The target was a DUF2059 domain-containing protein from Bacteroides, or possibly a single domain of it. Its binding site was a largely helical surface, rich in methionine and in other aliphatic and aromatic side chains, with polar groups among them.

Target sequence: MKHSSMKTILFAVFAFISVTTMAQSVDSYSQVMKKYLIATNTLKNMQTMVPQMLKPFQTQSPNIPKEFWDSVNEELLNDVVNQMTEMLTPIYQKYLTQKELEDVLAFYESPAGKKISDVTPKITSEAIQVGQNWGASIVTKIQARMKEKGYTK

Starting minibinder, 64 residues: NNSSPFGLSRKAQFLLMAALIVKVLRKIFRKRRGGKELTEAQRAFVAYLARVLQAEADRRPPGQ

The two are predicted to dock like this:
């Protein structure tokens, strides 16, 4: 009885610790970083840069066969996720704890975070137009005041 | 297709992708040297890409 009860208690404590540990450390920092880069569309954006960055070189080197460029593209698509995660992890770790990065990731994975990612290009475009209109209005008002005061012709 | 205000700038994304492209090209060159020789044109292209990436890195560091 006493030995059986102690084994049961130790097993329950070990199982509780293991479950708690697993729940708290499901992902490493690098795994969280990978999810973050996906959720913010950073990896998708970088992948779309590949043809744009290679095209000038392809145009300047018409004697290089298409098979070479196909190999480059395939290797890039296979490697970009892991390589960018590897390069960025030590940089992000200097400034953000894993918990802080997880909190930011949870936002971007929320409905609001997904919506913000979707509409940010439109908001940015409209905000730029507002700023350009405001700046033109200010310049016009400054020019009129300078002319009124006789600082210009 | 733009990064969020909390993500990497476009310049940072460009430089990181450029570094990956060079790394992949060096990997392909190493693999082909093990089984096949690469043409002088392919080697000239890798050297050219390295110069472009270095010039972009030297041109103006992001002010943040």
């Amino acid at each position: 009885m006493k030995h059986s009860s102690m084994k049961t208690i130790l097993f329950a404590v070990f199982a509780f610790i293991s479950v708690t540990t697993m729940a708290q450390s499901v992902d490493s920092y690098s795994q969280v970083m990978k999810k973050y880069l996906i959720a913010t569309n950073t990896l998708k954006n970088m992948q779309t840069m590949v043809p744009q960055m290679l095209k000038p070189f392809q145009t300047q080197s018409p004697n290089i066969p298409k098979e070479f460029w196909d190999s480059v593209n395939e290797e890039l698509l296979n490697d970009v996720v892991n390589q960018m995660t590897e390069m960025l992890t030590p940089i992000y770790q200097k400034y953000l704890t894993q918990k802080e990065l997880e909190d930011v990731l949870a936002f971007y994975e929320s409905p609001a975070g997904k919506k913000i990612s979707d509409v940010t290009p439109k908001i940015t475009s409209e905000a730029i137009q507002v700023g350009q209109n405001w700046g033109a209005s200010i310049v016009t008002k400054i020019q009129a005041r300078m002319k009124e005061k006789g600082y210009t012709k | 297709n733009n990064s969020s205000p909390f993500g990497l700038s476009r310049k940072a994304q460009f430089l990181l992708m450029a570094a990956l492209i060079v790394k992949v090209l060096r990997k392909i060159f190493r693999k082909r040297r093990g089984g096949k020789e690469l043409t002088e044109a392919q080697r000239a292209f890798v050297a050219y890409l390295a110069r472009v990436l270095q010039a972009e890195a030297d041109r103006r560091p992001p002010g943040q």

Every structure and outcome here was computed, and none was confirmed by experiment.

At the start, the binder's first helix laid Leu16, Met17, Leu20 and Ile21 against a hydrophobic surface that included target Met46, Met53, Leu76 and Met84. Its second helix covered target Phe57, and its N-terminal loop reached target Tyr36 and Tyr108. Each step was made on the best design so far, called the reference, and compared with it.

Where F14Y was made, in the first step, predicted affinity was preserved. Either ring in this first-helix position rested on target Met53, and the hydroxyl found no new partner. The starting design remained the reference.

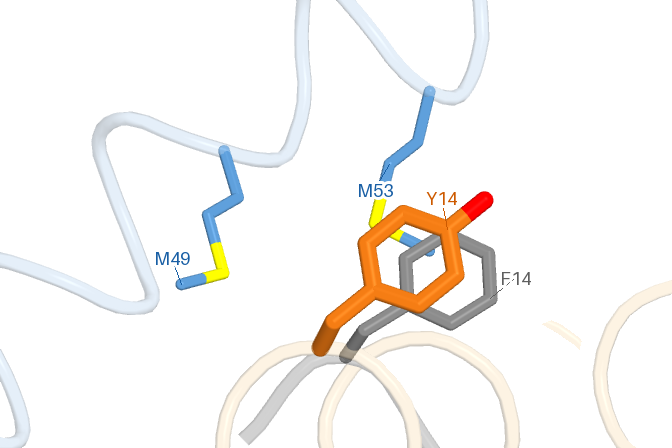
F14Y beside target Met49 and Met53, with the old side chain gray, the new one orange and target residues blue. In every panel, a dashed line is a polar contact in that particular model; the text goes by what most predictions agree on, which may be fewer bonds.

With Q42W, the binder likely ranked alongside the reference. Neither glutamine nor the much larger tryptophan made lasting contact with the target from this second-helix position, and the mutation was not kept.

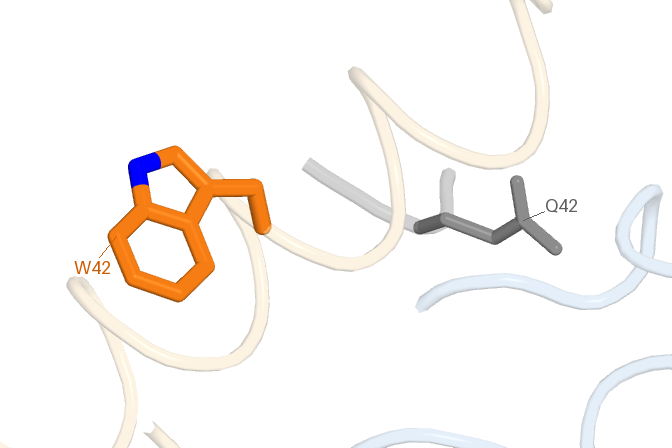
Q42W, with the old binder laid onto the new pose and no target residue near enough to draw.

The computed effect of N2L/Q42I was neutral for binding. In the loop, Leu2 gave up a faint contact with target Asn45, while Ile42 reached target Phe68. Binder Ala41 and Ala44 gained contacts and Lys23 lost its packing against target Gln83, with no evident net benefit. Neither mutation was retained.

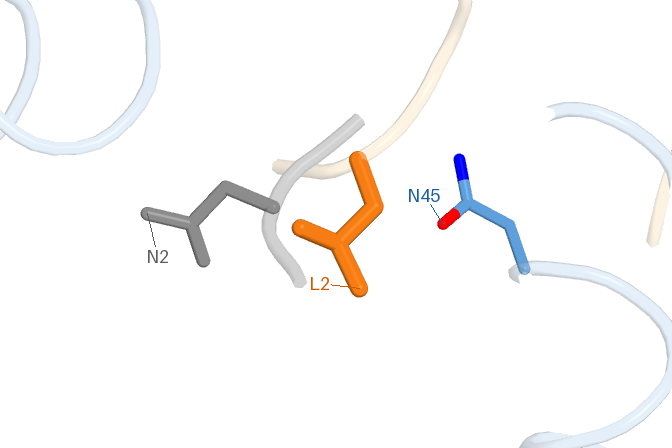
N2L near target Asn45.

Where L16F was made, predicted affinity fell. Leu16 had sat among target Met46, Met84 and Leu88, and the variant could not be placed reliably on the target. A rigid ring was probably too bulky for that space, and leucine stayed.

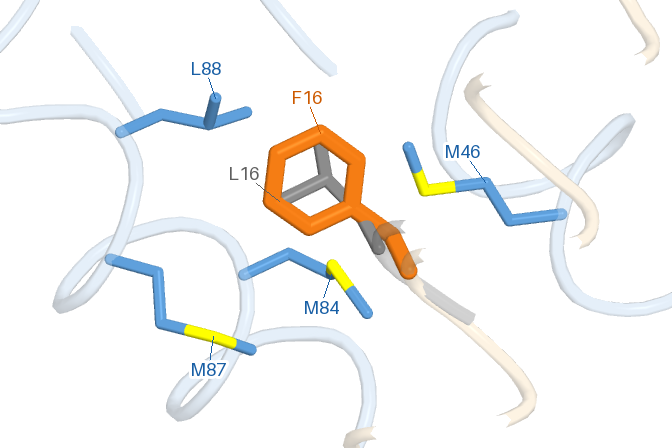
L16F laid onto the earlier pose, among target Met46, Met84, Met87 and Leu88.

With S4A, the binder was expected to rank level with the reference. Removing the loop serine's hydroxyl cost a hydrogen bond to target Tyr108, and alanine only grazed target Thr120. The bond appeared dispensable, although Ser4 remained.

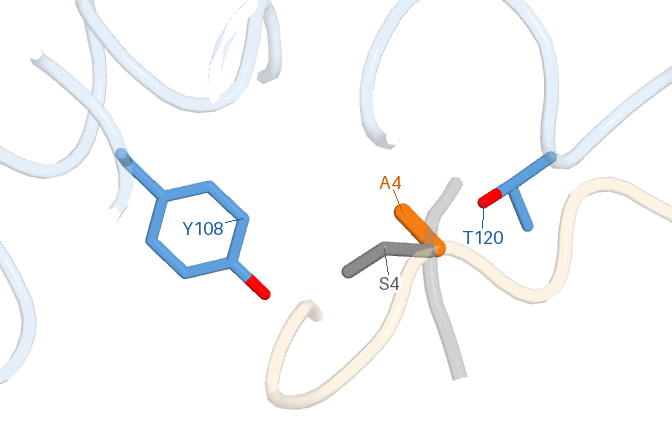
S4A with target Tyr108 and Thr120.

The modelled effect of M17V was favorable for binding, and the variant became the reference. From the middle of the first helix, valine still met target Met46, Met49 and Met53, though no longer Val50. Binder Phe6, Lys23 and Leu25 also lost interactions, so the contacts alone did not explain the gain. A compact side chain may have fitted the target's flexible methionines with less freedom of its own to surrender.

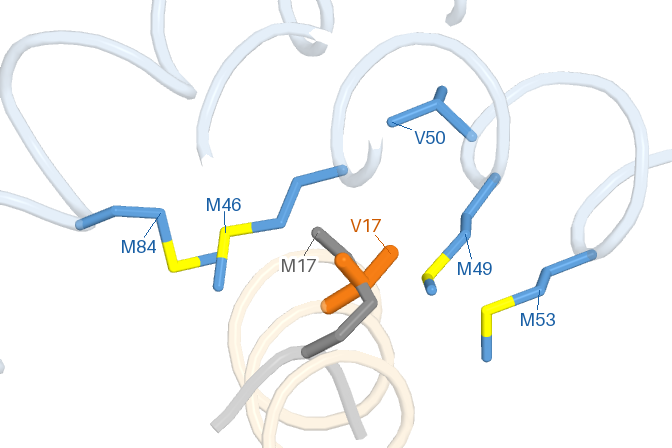
M17V among target Met46, Met49, Val50 and Met53, with the old binder laid onto the new pose.

Where Q13N/K23V was made, predicted affinity dropped steeply, and the pair was discarded. Binder Gln13 had lain against target Thr42, Met46 and Met49, and Lys23 had hydrogen-bonded to target Gln83. The variant had no dependable bound arrangement. Asparagine has less reach than glutamine and a valine side chain cannot hydrogen-bond, so either first-helix mutation, or both, could have been responsible.

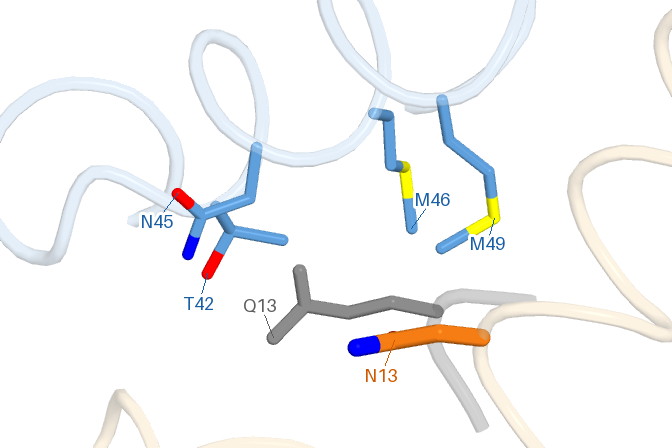
Q13N with target Thr42, Asn45, Met46 and Met49.

With R10D, the binder probably stood even with the reference, which was unchanged. Arginine and aspartate alike only brushed target Met49, suggesting that this end of the first helix was too peripheral for a charge reversal to matter.

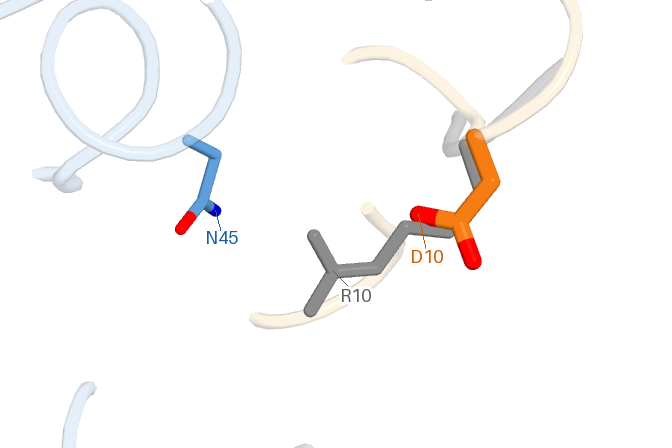
R10D near target Asn45.

F6I was computed to be neutral for binding and was not kept. The loop's backbone hydrogen bond moved from target Tyr108 to Tyr92, and isoleucine settled against target Tyr36 and Val104, apparently an even exchange.

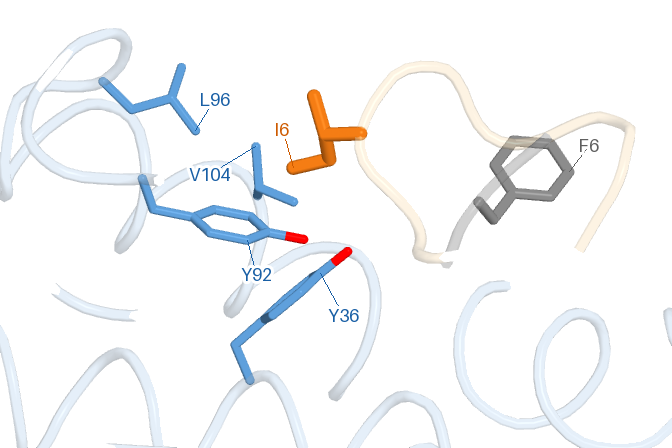
F6I with target Tyr36, Tyr92 and Val104, the old binder laid onto the new pose.

Where N1H/F6W was made, expected affinity held steady. The binder's first residue stayed free of the target, while Trp6 leaned on target Tyr108 in place of the backbone hydrogen bond to it. The reference stood.

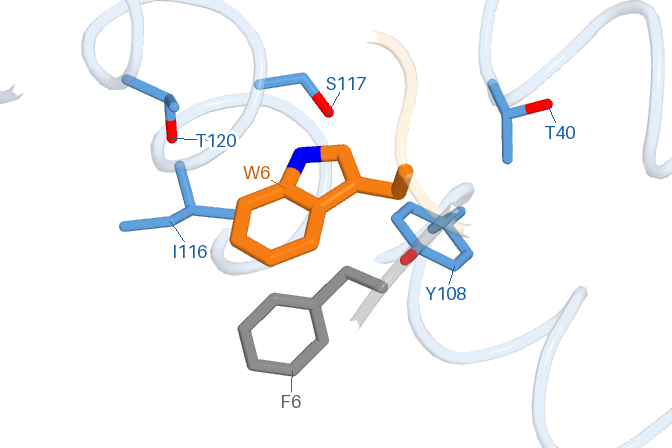
F6W with target Thr40, Tyr108, Ile116 and Thr120.

With G7M/L38V, the binder likely ranked beside the reference. Gly7 had skimmed target Tyr36, whereas methionine reached target Thr40, and binder position 38 engaged nothing in either form. The added contact seemed to count for little, and neither loop mutation was carried forward.

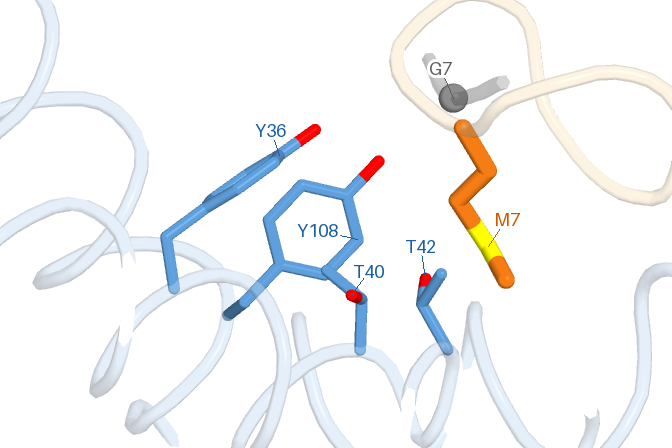
G7M with target Tyr36, Thr40, Thr42 and Tyr108.

The predicted effect of R10F was neutral for binding. The ring turned a glancing approach to target Met49 into fuller packing, but this normally agreeable pairing of aromatic ring and methionine did not displace the reference.

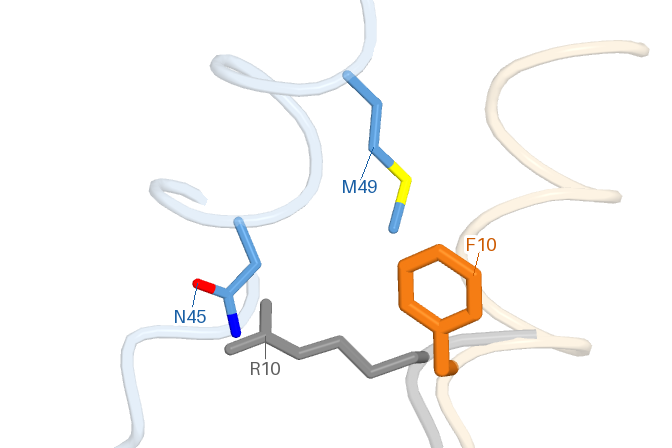
R10F beside target Asn45 and Met49.

Where A41T was made, modelled affinity was about the same. The binder shifted on the target, yet neither alanine nor threonine held a contact from this second-helix position. Alanine was retained.

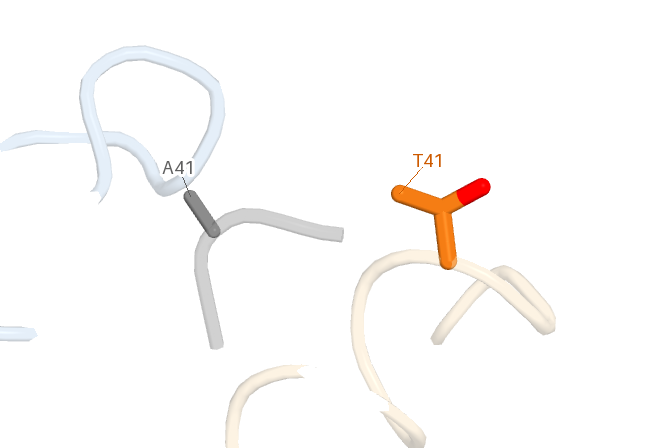
A41T, with the old binder laid onto the new pose and no target residue within drawing range.

With L49V, the binder was predicted to rank far above the reference, and it took that place. Leu49, in the second helix, had scarcely reached target Met53, whereas valine sat against target Phe57 in a shifted pose. Binder Phe45 left that ring, but Leu25 and Ile28 met target Phe68 and Ser71, respectively, and the Phe6 backbone regained its hydrogen bond to target Tyr36. The shorter side chain plausibly let the whole binder seat better.

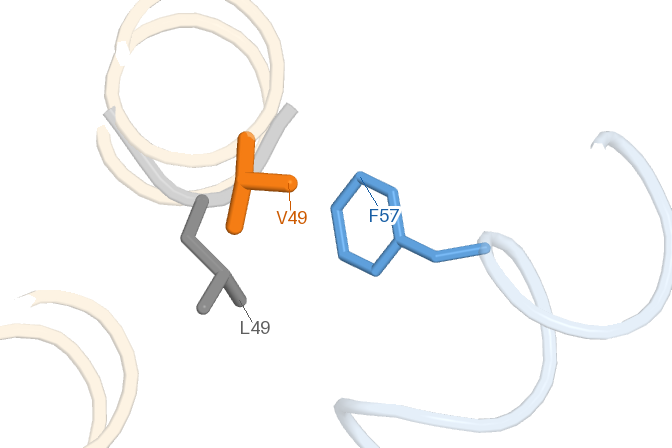
L49V beside target Phe57, with the old binder laid onto the new pose.

The computed effect of F45Y was strongly unfavorable for binding, and it was rejected. Phe45 of the second helix had nestled against target Ile64 and Trp69, while tyrosine lay by target Pro56 and Phe57. The binder moved, gaining other contacts but pulling Ile28 from target Ser71 and Val72 and losing the bond to target Tyr36. The hydroxyl was probably hard to accommodate in the original nonpolar niche.

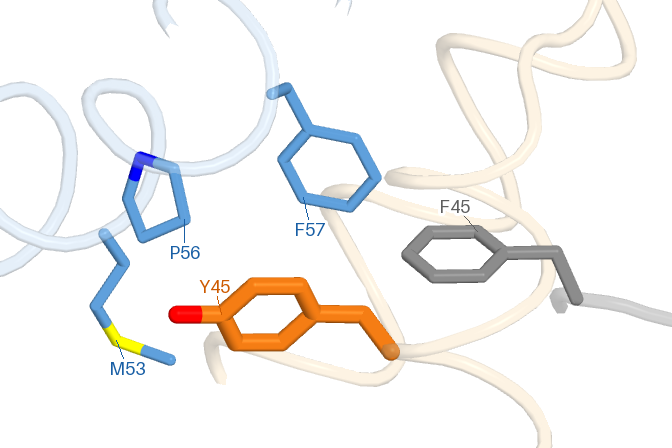
F45Y with target Met53, Pro56 and Phe57, the old binder laid onto the new pose.

Where F6L was made, predicted affinity was maintained. Leucine preserved the contact with target Val104 and the backbone hydrogen bond to target Tyr36, adding another to Tyr92. The loop again seemed indifferent to the shape of its hydrophobic side chain, and Phe6 stayed.

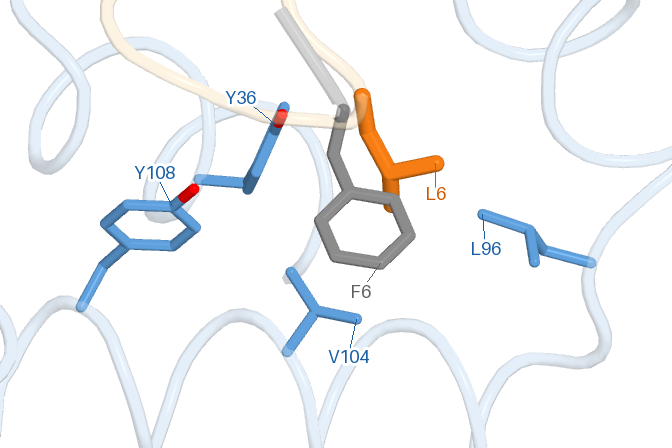
F6L among target Tyr36, Leu96, Val104 and Tyr108.

With V49M, the binder likely ranked far below the reference. Methionine kept target Phe57 and extended to Trp69, and some contacts formed elsewhere, but binder Ile21, Leu25 and Ile28 parted from target Leu54, Phe68 and Ser71, respectively. Like leucine, the longer side chain may have kept the first helix from seating fully. Valine was kept.

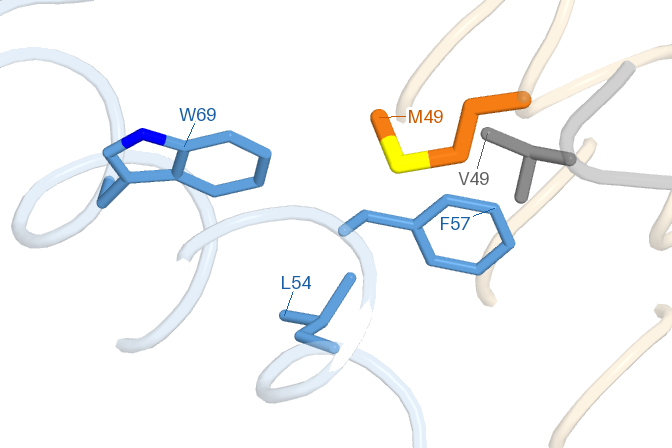
V49M with target Leu54, Phe57 and Trp69.

R10D/I28Q was predicted to favor binding and became the reference. Late in the first helix, Gln28 kept isoleucine's contacts with target Phe68, Ser71 and Val72, and added a hydrogen bond to target Glu75. Asp10 merely grazed target Met49. Since R10D alone had been neutral, I28Q was the likelier cause, although that comparison came from an earlier reference.

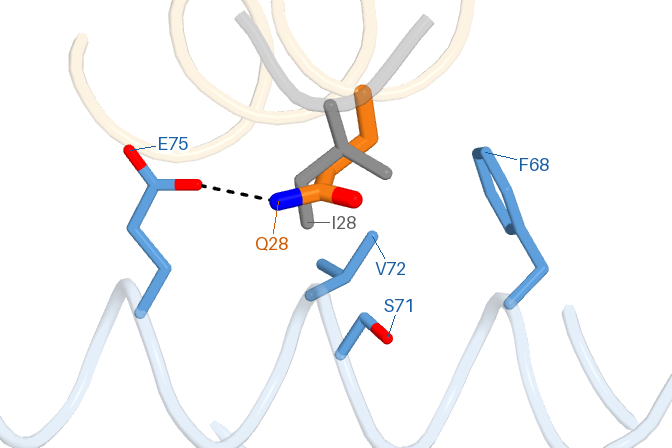
I28Q with target Phe68, Ser71, Val72 and Glu75.

Where L53F was made, computed affinity was preserved. Leucine and phenylalanine both spanned target Met53 and Phe57 from the second helix, so the ring brought no new partner and was not adopted.

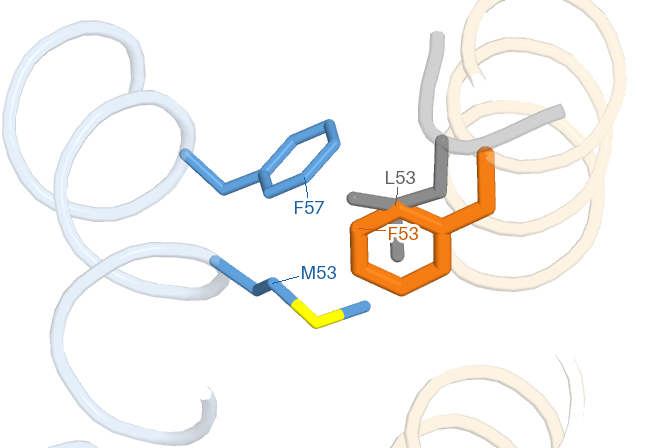
Binder mutation L53F against target Met53 and Phe57.

The best design overall carried R10D/M17V/I28Q/L49V. It ranked far above the start in predicted binding, and its interface was modelled with confidence.

Final sequence: NNSSPFGLSDKAQFLLVAALIVKVLRKQFRKRRGGKELTEAQRAFVAYVARVLQAEADRRPPGQ

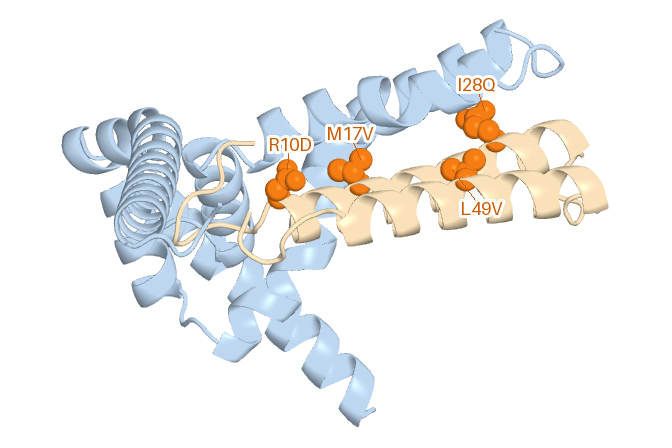
The final complex, with the target pale blue, the binder pale orange and side chains that differ from the start as orange spheres.

The predictions favored a hydrophobic face of carefully limited bulk. In the binder's first helix, Leu16, a compact Val17, Leu20 and Ile21 covered the target's methionine-rich surface, and Val24 and Leu25 continued the face toward target Val72. Polar partners bordered it: binder Lys23 for target Gln83, and binder Lys27 and Gln28 for target Glu75. In the second helix, the preferred arrangement put a small, branched Val49 on target Phe57, together with binder Tyr48, Val52 and Leu53, and the unsubstituted ring of Phe45 against target Ile64 and Trp69.

The same predictions argued against phenylalanine at binder position 16, tyrosine at 45, leucine or methionine at 49, and the combination Q13N/K23V. The N-terminal loop and positions 10, 14, 38, 41, 42 and 53 tolerated the mutations tried, but extra contact there brought no evident gain in expected binding.